A small protein surface that mixes charged side chains, exposed backbone and tyrosine rings poses a chemical problem: a binder must cover the nonpolar parts while compensating the polar groups for the water it displaces. Here that surface belongs to an iron-binding zinc finger CDGSH type domain-containing protein from Pseudomonadota, and the binder is a helical miniprotein of 87 residues.

Target sequence: MSEALVAQKGPYAVKVETGKRYTWCACGRSEGQPYCDGTHKTTDLRPVVYQAEKDTTVYFCGCKQTSTPPLCDGTHNTL

Starting binder: SLYLKRELRKLAGEIRALIRELRKLSPKIADKVADLIAKALKSGDATDLVKWFLKNQNKMSDKQKSIVANLMAITVMWNDAWDELNQ

Predicted structure:
């Protein structure tokens, strides 16, 4: 059974470009947070692909406990 | 699976196209990223690519960062599809 590791309690702010894809680490094990680097292979957790619909700043979950993966929903405030 | 082989070809084509776009902005960055992607596809491990990006992203424009982040995503997708095909 795989449990996600908390990478950091707060979100990662990332400036995204329309049409680009970003692979969010769901397992917390990536050495390059918030991005997936393939370390999920040792777990049953899988990365989440976020495809940007506009040029904006998004807040990827750092604690990996969000109810709205891959985006922060404030759950880190209760850890 | 015929679906996975088609996906692998599609993803490889996307990698090549994005490297061409990145090269228009910086041949040096494009060459380094291409080398790291080739290593990641061969090994199945994109750790070096992602670590390099985080260490160097402050030296890149927003456009360069978005292209490299997209390339990182596609590289991981290719590796996952490859692993599934070869199970």
């Amino acid at each position: 059974m795989s449990e996600a590791l908390v990478a950091q309690k707060g979100p990662y702010a990332v400036k995204v470009e329309t049409g680009k894809r970003y692979t969010w680490c769901a397992c917390g094990r990536s050495e390059g947070q918030p991005y997936c680097d393939g370390t999920h292979k040792t777990t049953d957790l899988r990365p989440v692909v976020y495809q940007a619909e506009k040029d904006t700043t998004v807040y990827f979950c750092g604690c990996k406990q969000t109810s709205t993966p891959p985006l922060c929903d404030g759950t880190h405030n209760t850890l | 699976s015929l679906y996975l082989k088609r996906e692998l070809r599609k993803l490889a084509g996307e990698i090549r196209a994005l490297i061409r776009e990145l090269r228009k902005l910086s041949p040096k960055i494009a060459d380094k990223v291409a080398d790291l992607i080739a290593k990641a596809l061969k090994s199945g491990d994109a750790t070096d690519l992602v670590k390099w990006f985080l260490k160097n992203q402050n030296k890149m424009s927003d456009k360069q960062k978005s292209i490299v982040a997209n390339l990182m995503a596609i590289t991981v997708m290719w590796n996952d599809a490859w692993d599934e095909l070869n199970q």

All structures and binding effects described here are predicted by computer, not measured in a laboratory. Each round makes replacements in the reference, the best binder so far, beginning with the starting sequence.

## Round 1

What follows from changing leucine 54 to phenylalanine and isoleucine 74 to tryptophan? The leucine rests against the target's Gly32 and Tyr35, the isoleucine against its Arg21.

The variant ranks far lower and has no reliable bound structure. Crowding is plausible, though either ring could be responsible.

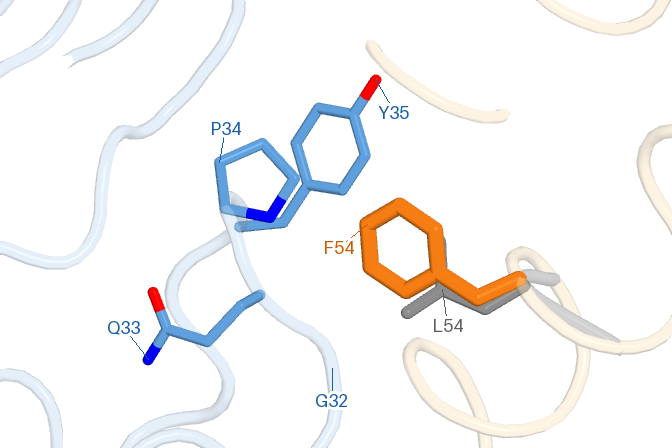
Leucine 54 (gray) to phenylalanine (orange), overlaid on the reference pose, with target Gly32 and Tyr35 in blue. Only one of the repeated predictions is pictured each time, with dashes for its possible hydrogen bonds; the description keeps to bonds found in a majority of the models.

## Round 2

Binder Ser66 touches the target's Glu17 and hydrogen-bonds to it. How does changing serine 66 to alanine fare?

It is predicted to be advantageous and joins the reference. Alanine keeps the contact without the hydrogen bond, while binder Lys63 stops packing against target Glu17 and is no longer near the like-charged target Lys20. Reduced repulsion and alanine's preference for helices may outweigh the lost bond.

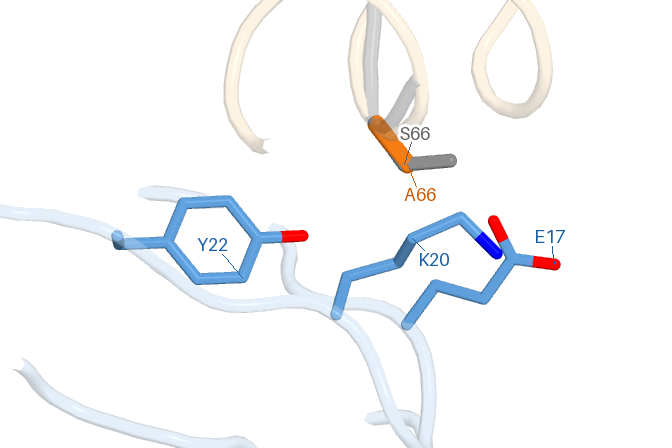
Serine 66 to alanine, beside target Glu17, Lys20 and Tyr22.

## Round 3

What happens on changing isoleucine 67 to tyrosine and aspartate 80 to proline? The isoleucine grazes target Lys20, and the aspartate hydrogen-bonds to target His40.

The pair is predicted to be severely damaging, leaving no dependable pose. Proline cannot make that bond and probably distorts the fourth helix, although the tyrosine may contribute.

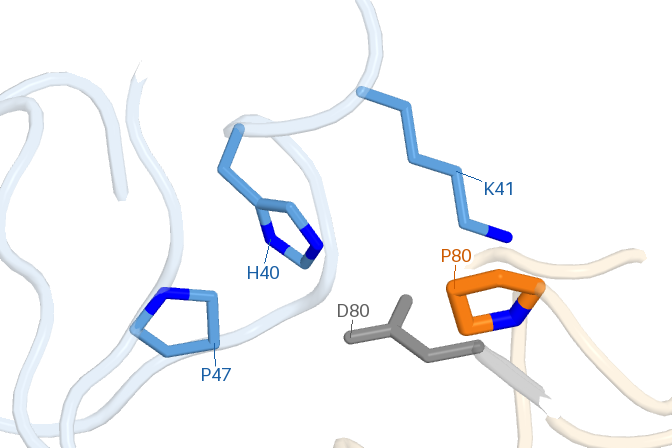
Aspartate 80 to proline, overlaid on the reference pose near target His40, Lys41 and Pro47.

## Round 4

Binder Lys51 forms a salt bridge with target Glu31, and binder Ala66 meets target Glu17. What comes of changing lysine 51 to arginine and alanine 66 to glutamate?

The result scores far below the reference, with its placement uncertain. Arginine preserves the positive charge, so suspicion falls more on putting glutamate beside another acid.

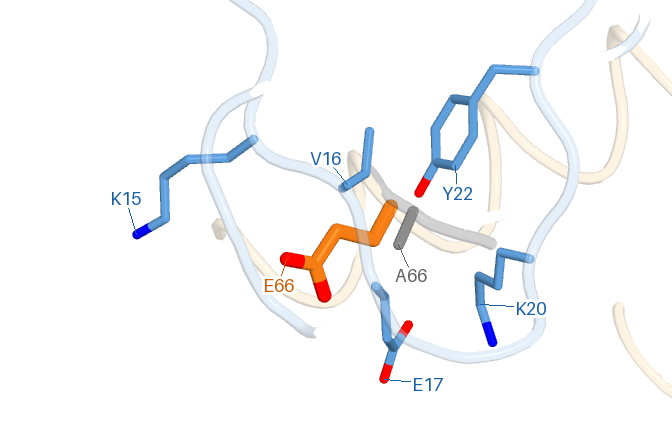
Alanine 66 to glutamate, among target Lys15, Glu17, Lys20 and Tyr22.

## Round 5

Binder Ile74 lies against target Arg21. What is the effect of changing isoleucine 74 to valine?

The variant ranks higher and becomes the reference. Valine only brushes the arginine, which now meets binder Met77. A smaller side chain may give the arginine room to settle along the helix.

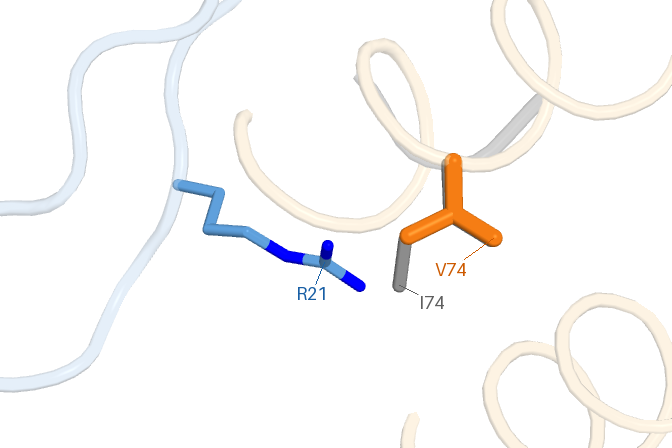
Isoleucine 74 to valine, next to target Arg21.

## Round 6

How does the binder respond to changing lysine 51 to histidine and aspartate 80 to valine? The old residues pair with the target's Glu31 and His40, respectively.

It is predicted to bind much worse. Histidine finds no lasting partner and valine scarcely reaches target His40. Binder Thr47 also loses its contact with target Glu31 and its hydrogen bond to target Asp37. The lost polar pairings probably matter, but their shares cannot be separated.

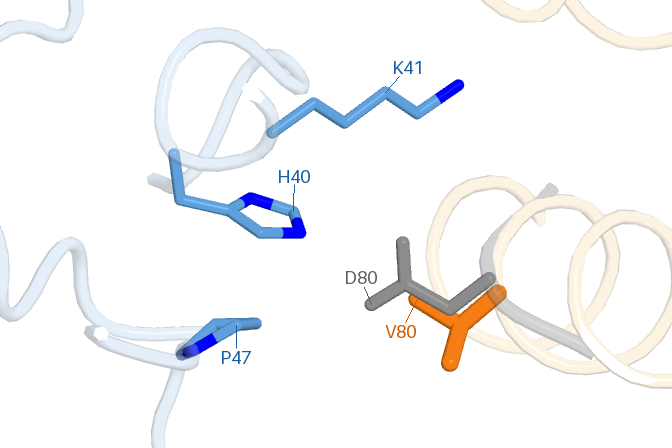
Aspartate 80 to valine, near target His40, Lys41 and Pro47.

## Round 7

Binder Met72 lies against the ring of target Tyr35. What does changing methionine 72 to phenylalanine do?

It gives a far poorer predicted binder with no trustworthy pose. Flexible methionine may fit around the tyrosine in a way that a rigid ring cannot.

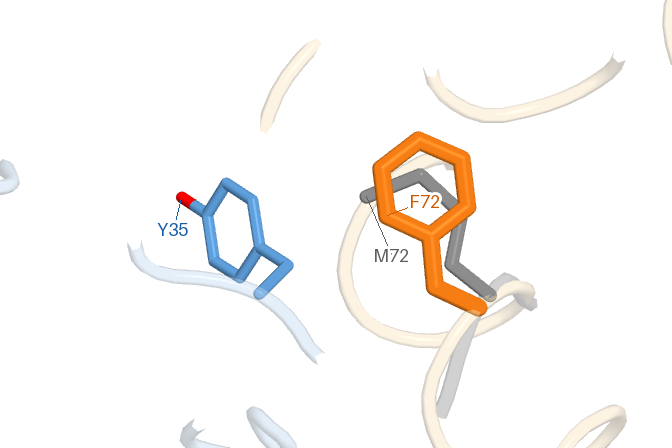
Methionine 72 to phenylalanine, beside target Tyr35.

## Round 8

What results from changing aspartate 45 to leucine and threonine 47 to isoleucine? The aspartate skims target Asp37, while the threonine hydrogen-bonds to that residue and touches target Glu31.

This pair scores above the reference, and both replacements are kept. Leucine now covers target Gly38, and isoleucine meets target Asp37 and Thr39. Added packing and the removal of an acid near another acid could each help.

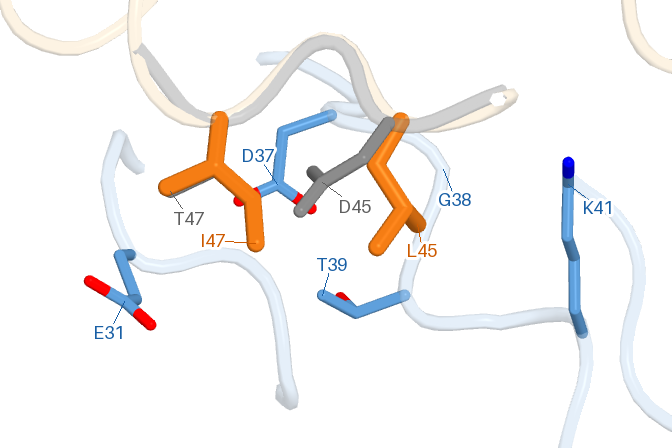
Aspartate 45 to leucine and threonine 47 to isoleucine, with target Glu31, Asp37, Gly38 and Thr39.

## Round 9

Binder Asp80 still hydrogen-bonds to target His40. How does changing aspartate 80 to tyrosine compare?

It ranks far lower. Tyrosine loses the bond and only grazes target Arg46, and a new hydrogen bond from binder Asn70 to target Arg21 does not compensate. This lone replacement suggests that losing the short acid also hurts in rounds 3 and 6.

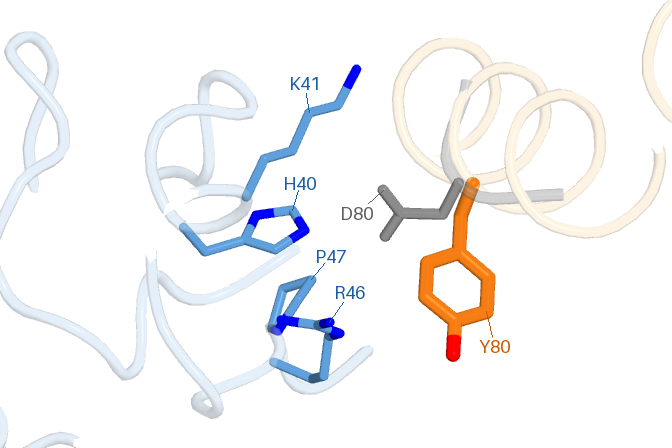
Aspartate 80 to tyrosine, with target His40, Lys41 and Arg46.

## Round 10

Binder Ala69 sits against target Tyr22. What follows from changing alanine 69 to valine?

The replacement is predicted to be strongly damaging. Valine reaches both Tyr22 and Tyr35 of the target, but binder Asp62 loses its packing against target Lys15. The branched side chain may prop the helix away from the surface.

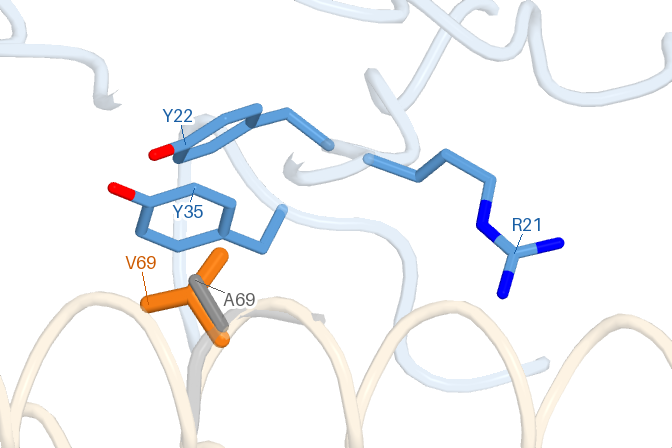
Alanine 69 to valine, near target Arg21, Tyr22 and Tyr35.

## Round 11

What happens on changing alanine 46 to glutamate and leucine 54 to valine? The alanine touches target Asp37, with a hydrogen bond between their backbones, and the leucine contacts target Gly32 and Tyr35.

The variant is predicted to bind better and becomes the reference. Those contacts persist, glutamate adds a hydrogen bond to the backbone of target Gly38, and binder Ile47 gains a backbone bond with target Asp37. This richer network may explain the gain, though valine could also contribute.

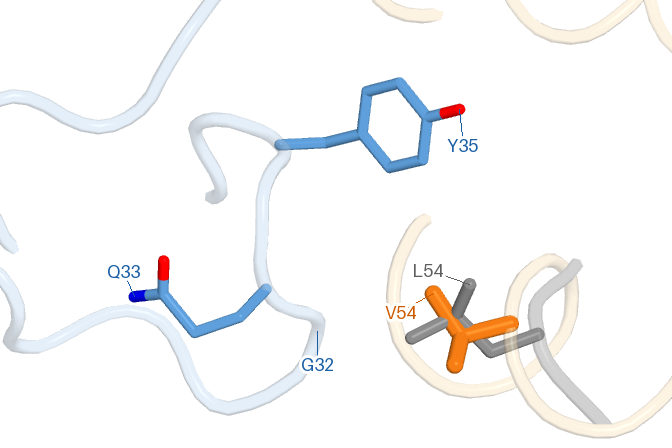
Leucine 54 to valine, beside target Gly32, Gln33 and Tyr35.

## Round 12

The backbone of binder Gly44 hydrogen-bonds to target Lys41, and binder Ala73 nestles against target Arg21 and Tyr22. What comes of changing glycine 44 to asparagine and alanine 73 to asparagine?

The design scores far below the reference. New hydrogen bonds link position 44 to target Lys41 and position 73 to target Arg21 and Thr23. However, position 73 leaves target Tyr22, and binder Met77 leaves target Val49. Disturbed packing may cost more than the bonds return.

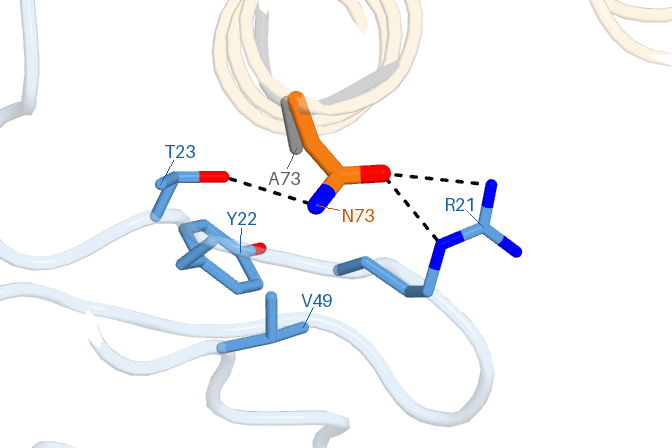
Alanine 73 to asparagine, among target Arg21, Tyr22, Thr23 and Val49.

## Round 13

With binder Met72 still against target Tyr35, how does changing methionine 72 to tyrosine fare?

It ranks far lower, and no convincing complex emerges. Together with the phenylalanine result, this suggests that the space does not suit an aromatic ring.

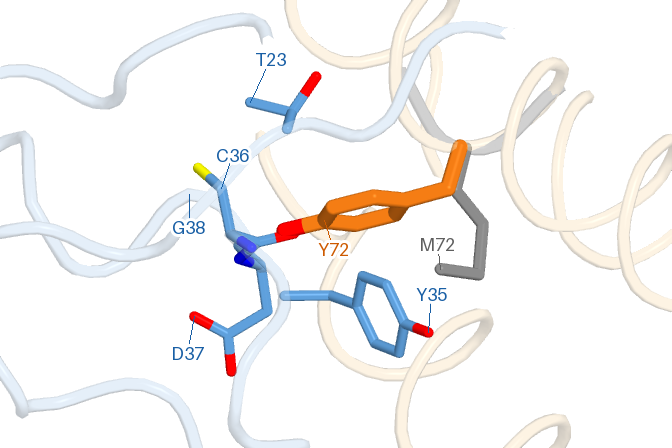
Methionine 72 to tyrosine, overlaid on the reference pose near target Thr23, Tyr35 and Cys36.

## Round 14

What is the effect of changing phenylalanine 53 to leucine and valine 76 to alanine? The phenylalanine contacts target Tyr35, and the valine contacts target Thr23 and Cys36.

The variant is a much poorer predicted binder. Leucine still reaches target Tyr35, but binder Val54 no longer does, and the new alanine has no stable contact. Shrinking both residues probably leaves the interface underfilled, though neither is tested alone.

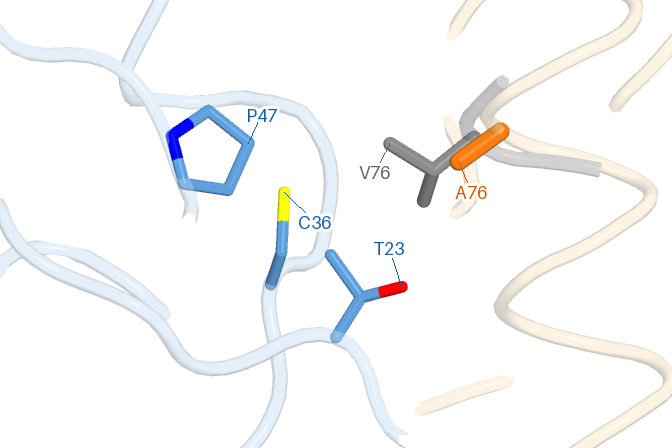
Valine 76 to alanine, with target Thr23, Cys36 and Pro47.

## Round 15

Binder Leu45 covers target Gly38, while binder Asn79 just reaches target Lys41. What results from changing leucine 45 to isoleucine and asparagine 79 to tyrosine?

The pair ranks lower. Isoleucine adds contact with target Thr39, and tyrosine meets target Gly38 and Lys41, bonding to the glycine's backbone. Both hydrogen bonds gained in round 11 disappear, so the new contacts may displace more useful ones.

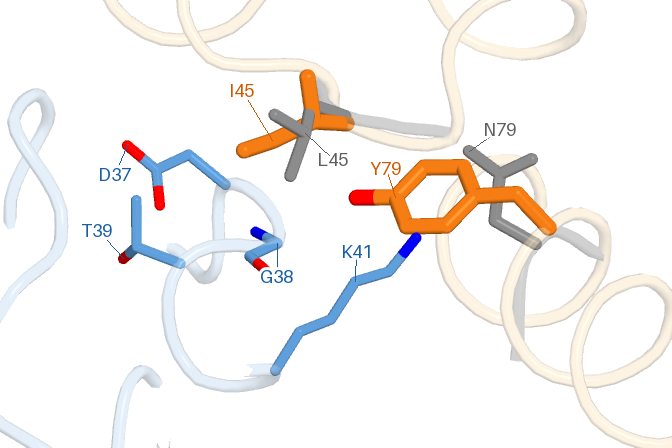
Leucine 45 to isoleucine and asparagine 79 to tyrosine, around target Gly38, Thr39 and Lys41.

## Round 16

What follows from changing glycine 44 to glutamine and lysine 63 to glutamate? The glycine's backbone bonds to target Lys41, and the lysine forms a salt bridge with target Glu17.

The pair is predicted to be tolerated, ranking about level, and is not carried forward. The backbone bond survives, while the new glutamate hardly touches target Glu17. That salt bridge may contribute little, unless glutamine offsets its loss.

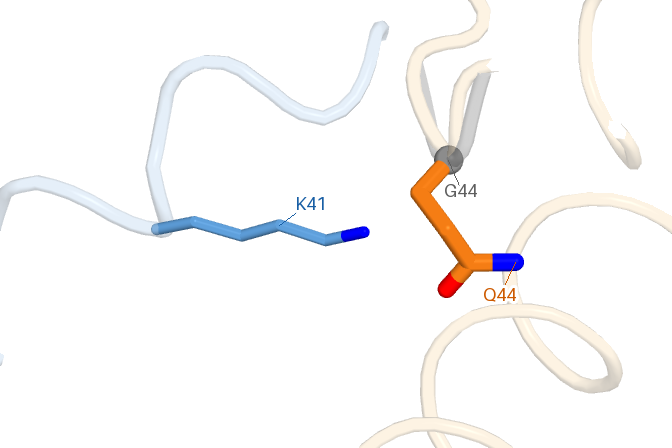
Glycine 44 to glutamine, beside target Lys41.

## Round 17

Binder Ala66 now contacts the target's Glu17 and Lys20. What does changing alanine 66 to glutamate do by itself?

The variant is predicted to bind far worse. The new acid sits close to target Glu17, and packing is lost between binder Val54 and target Tyr35 and between binder Asn70 and target Arg21. Repulsion and bulk probably shift the binder, which could also account for round 4.

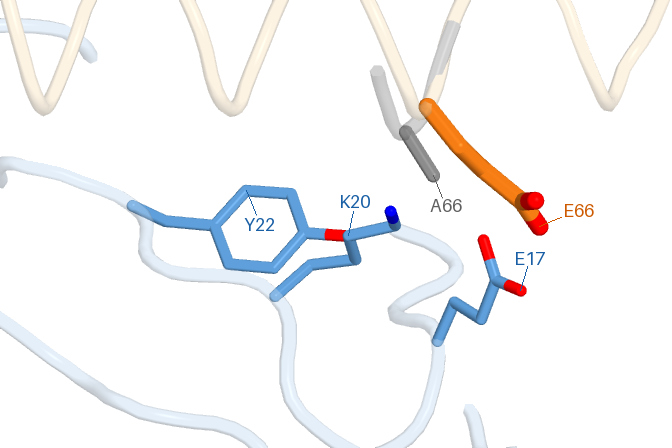
Alanine 66 to glutamate, near target Glu17, Lys20 and Tyr22.

## What the predictions favor

The best design is the reference from round 11, which ranks far higher than the start. It carries Leu45, Glu46, Ile47, Val54, Ala66 and Val74.

Final binder: SLYLKRELRKLAGEIRALIRELRKLSPKIADKVADLIAKALKSGLEIDLVKWFVKNQNKMSDKQKAIVANLMAVTVMWNDAWDELNQ

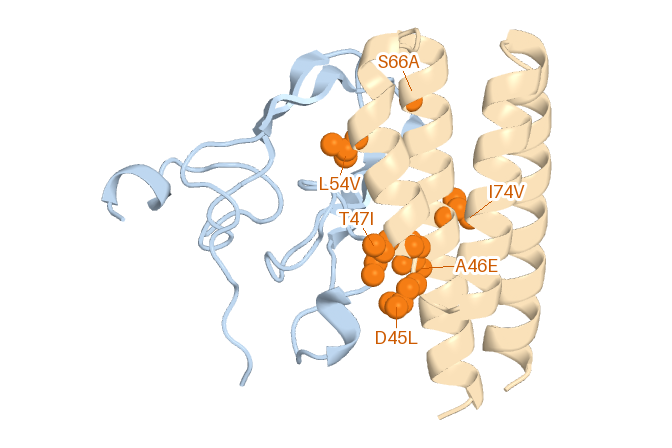
The final complex, with the target pale blue, the binder pale orange and side chains that differ from the start as orange spheres.

The predictions favor a closely fitted nonpolar center. Binder Val50, Phe53, Val54 and flexible Met72 surround target Tyr35, while binder Val76 and Met77 cover target Thr23, Cys36 and Val49. Where the fourth helix passes target Glu17, Arg21 and Tyr22, small side chains are preferred: alanine at 66, 69 and probably 73, and valine at 74.

Along target Asp37 to Thr39, the favored binder combines nonpolar residues at 45 and 47 with Glu46 and backbone hydrogen bonds. It also retains Asn70 for the backbone of target Arg21 and Lys51 for a salt bridge with target Glu31. Aspartate is the preferred residue at 80, although its bond to target His40 is not among the final model's main contacts. Positions 44 and 63 appear more permissive.

The predictions argue against aromatic rings at 72, glutamate at 66, added bulk at 69, and shrinking 53 and 76 together. They also discourage extra contacts that come at the expense of existing packing or backbone bonds.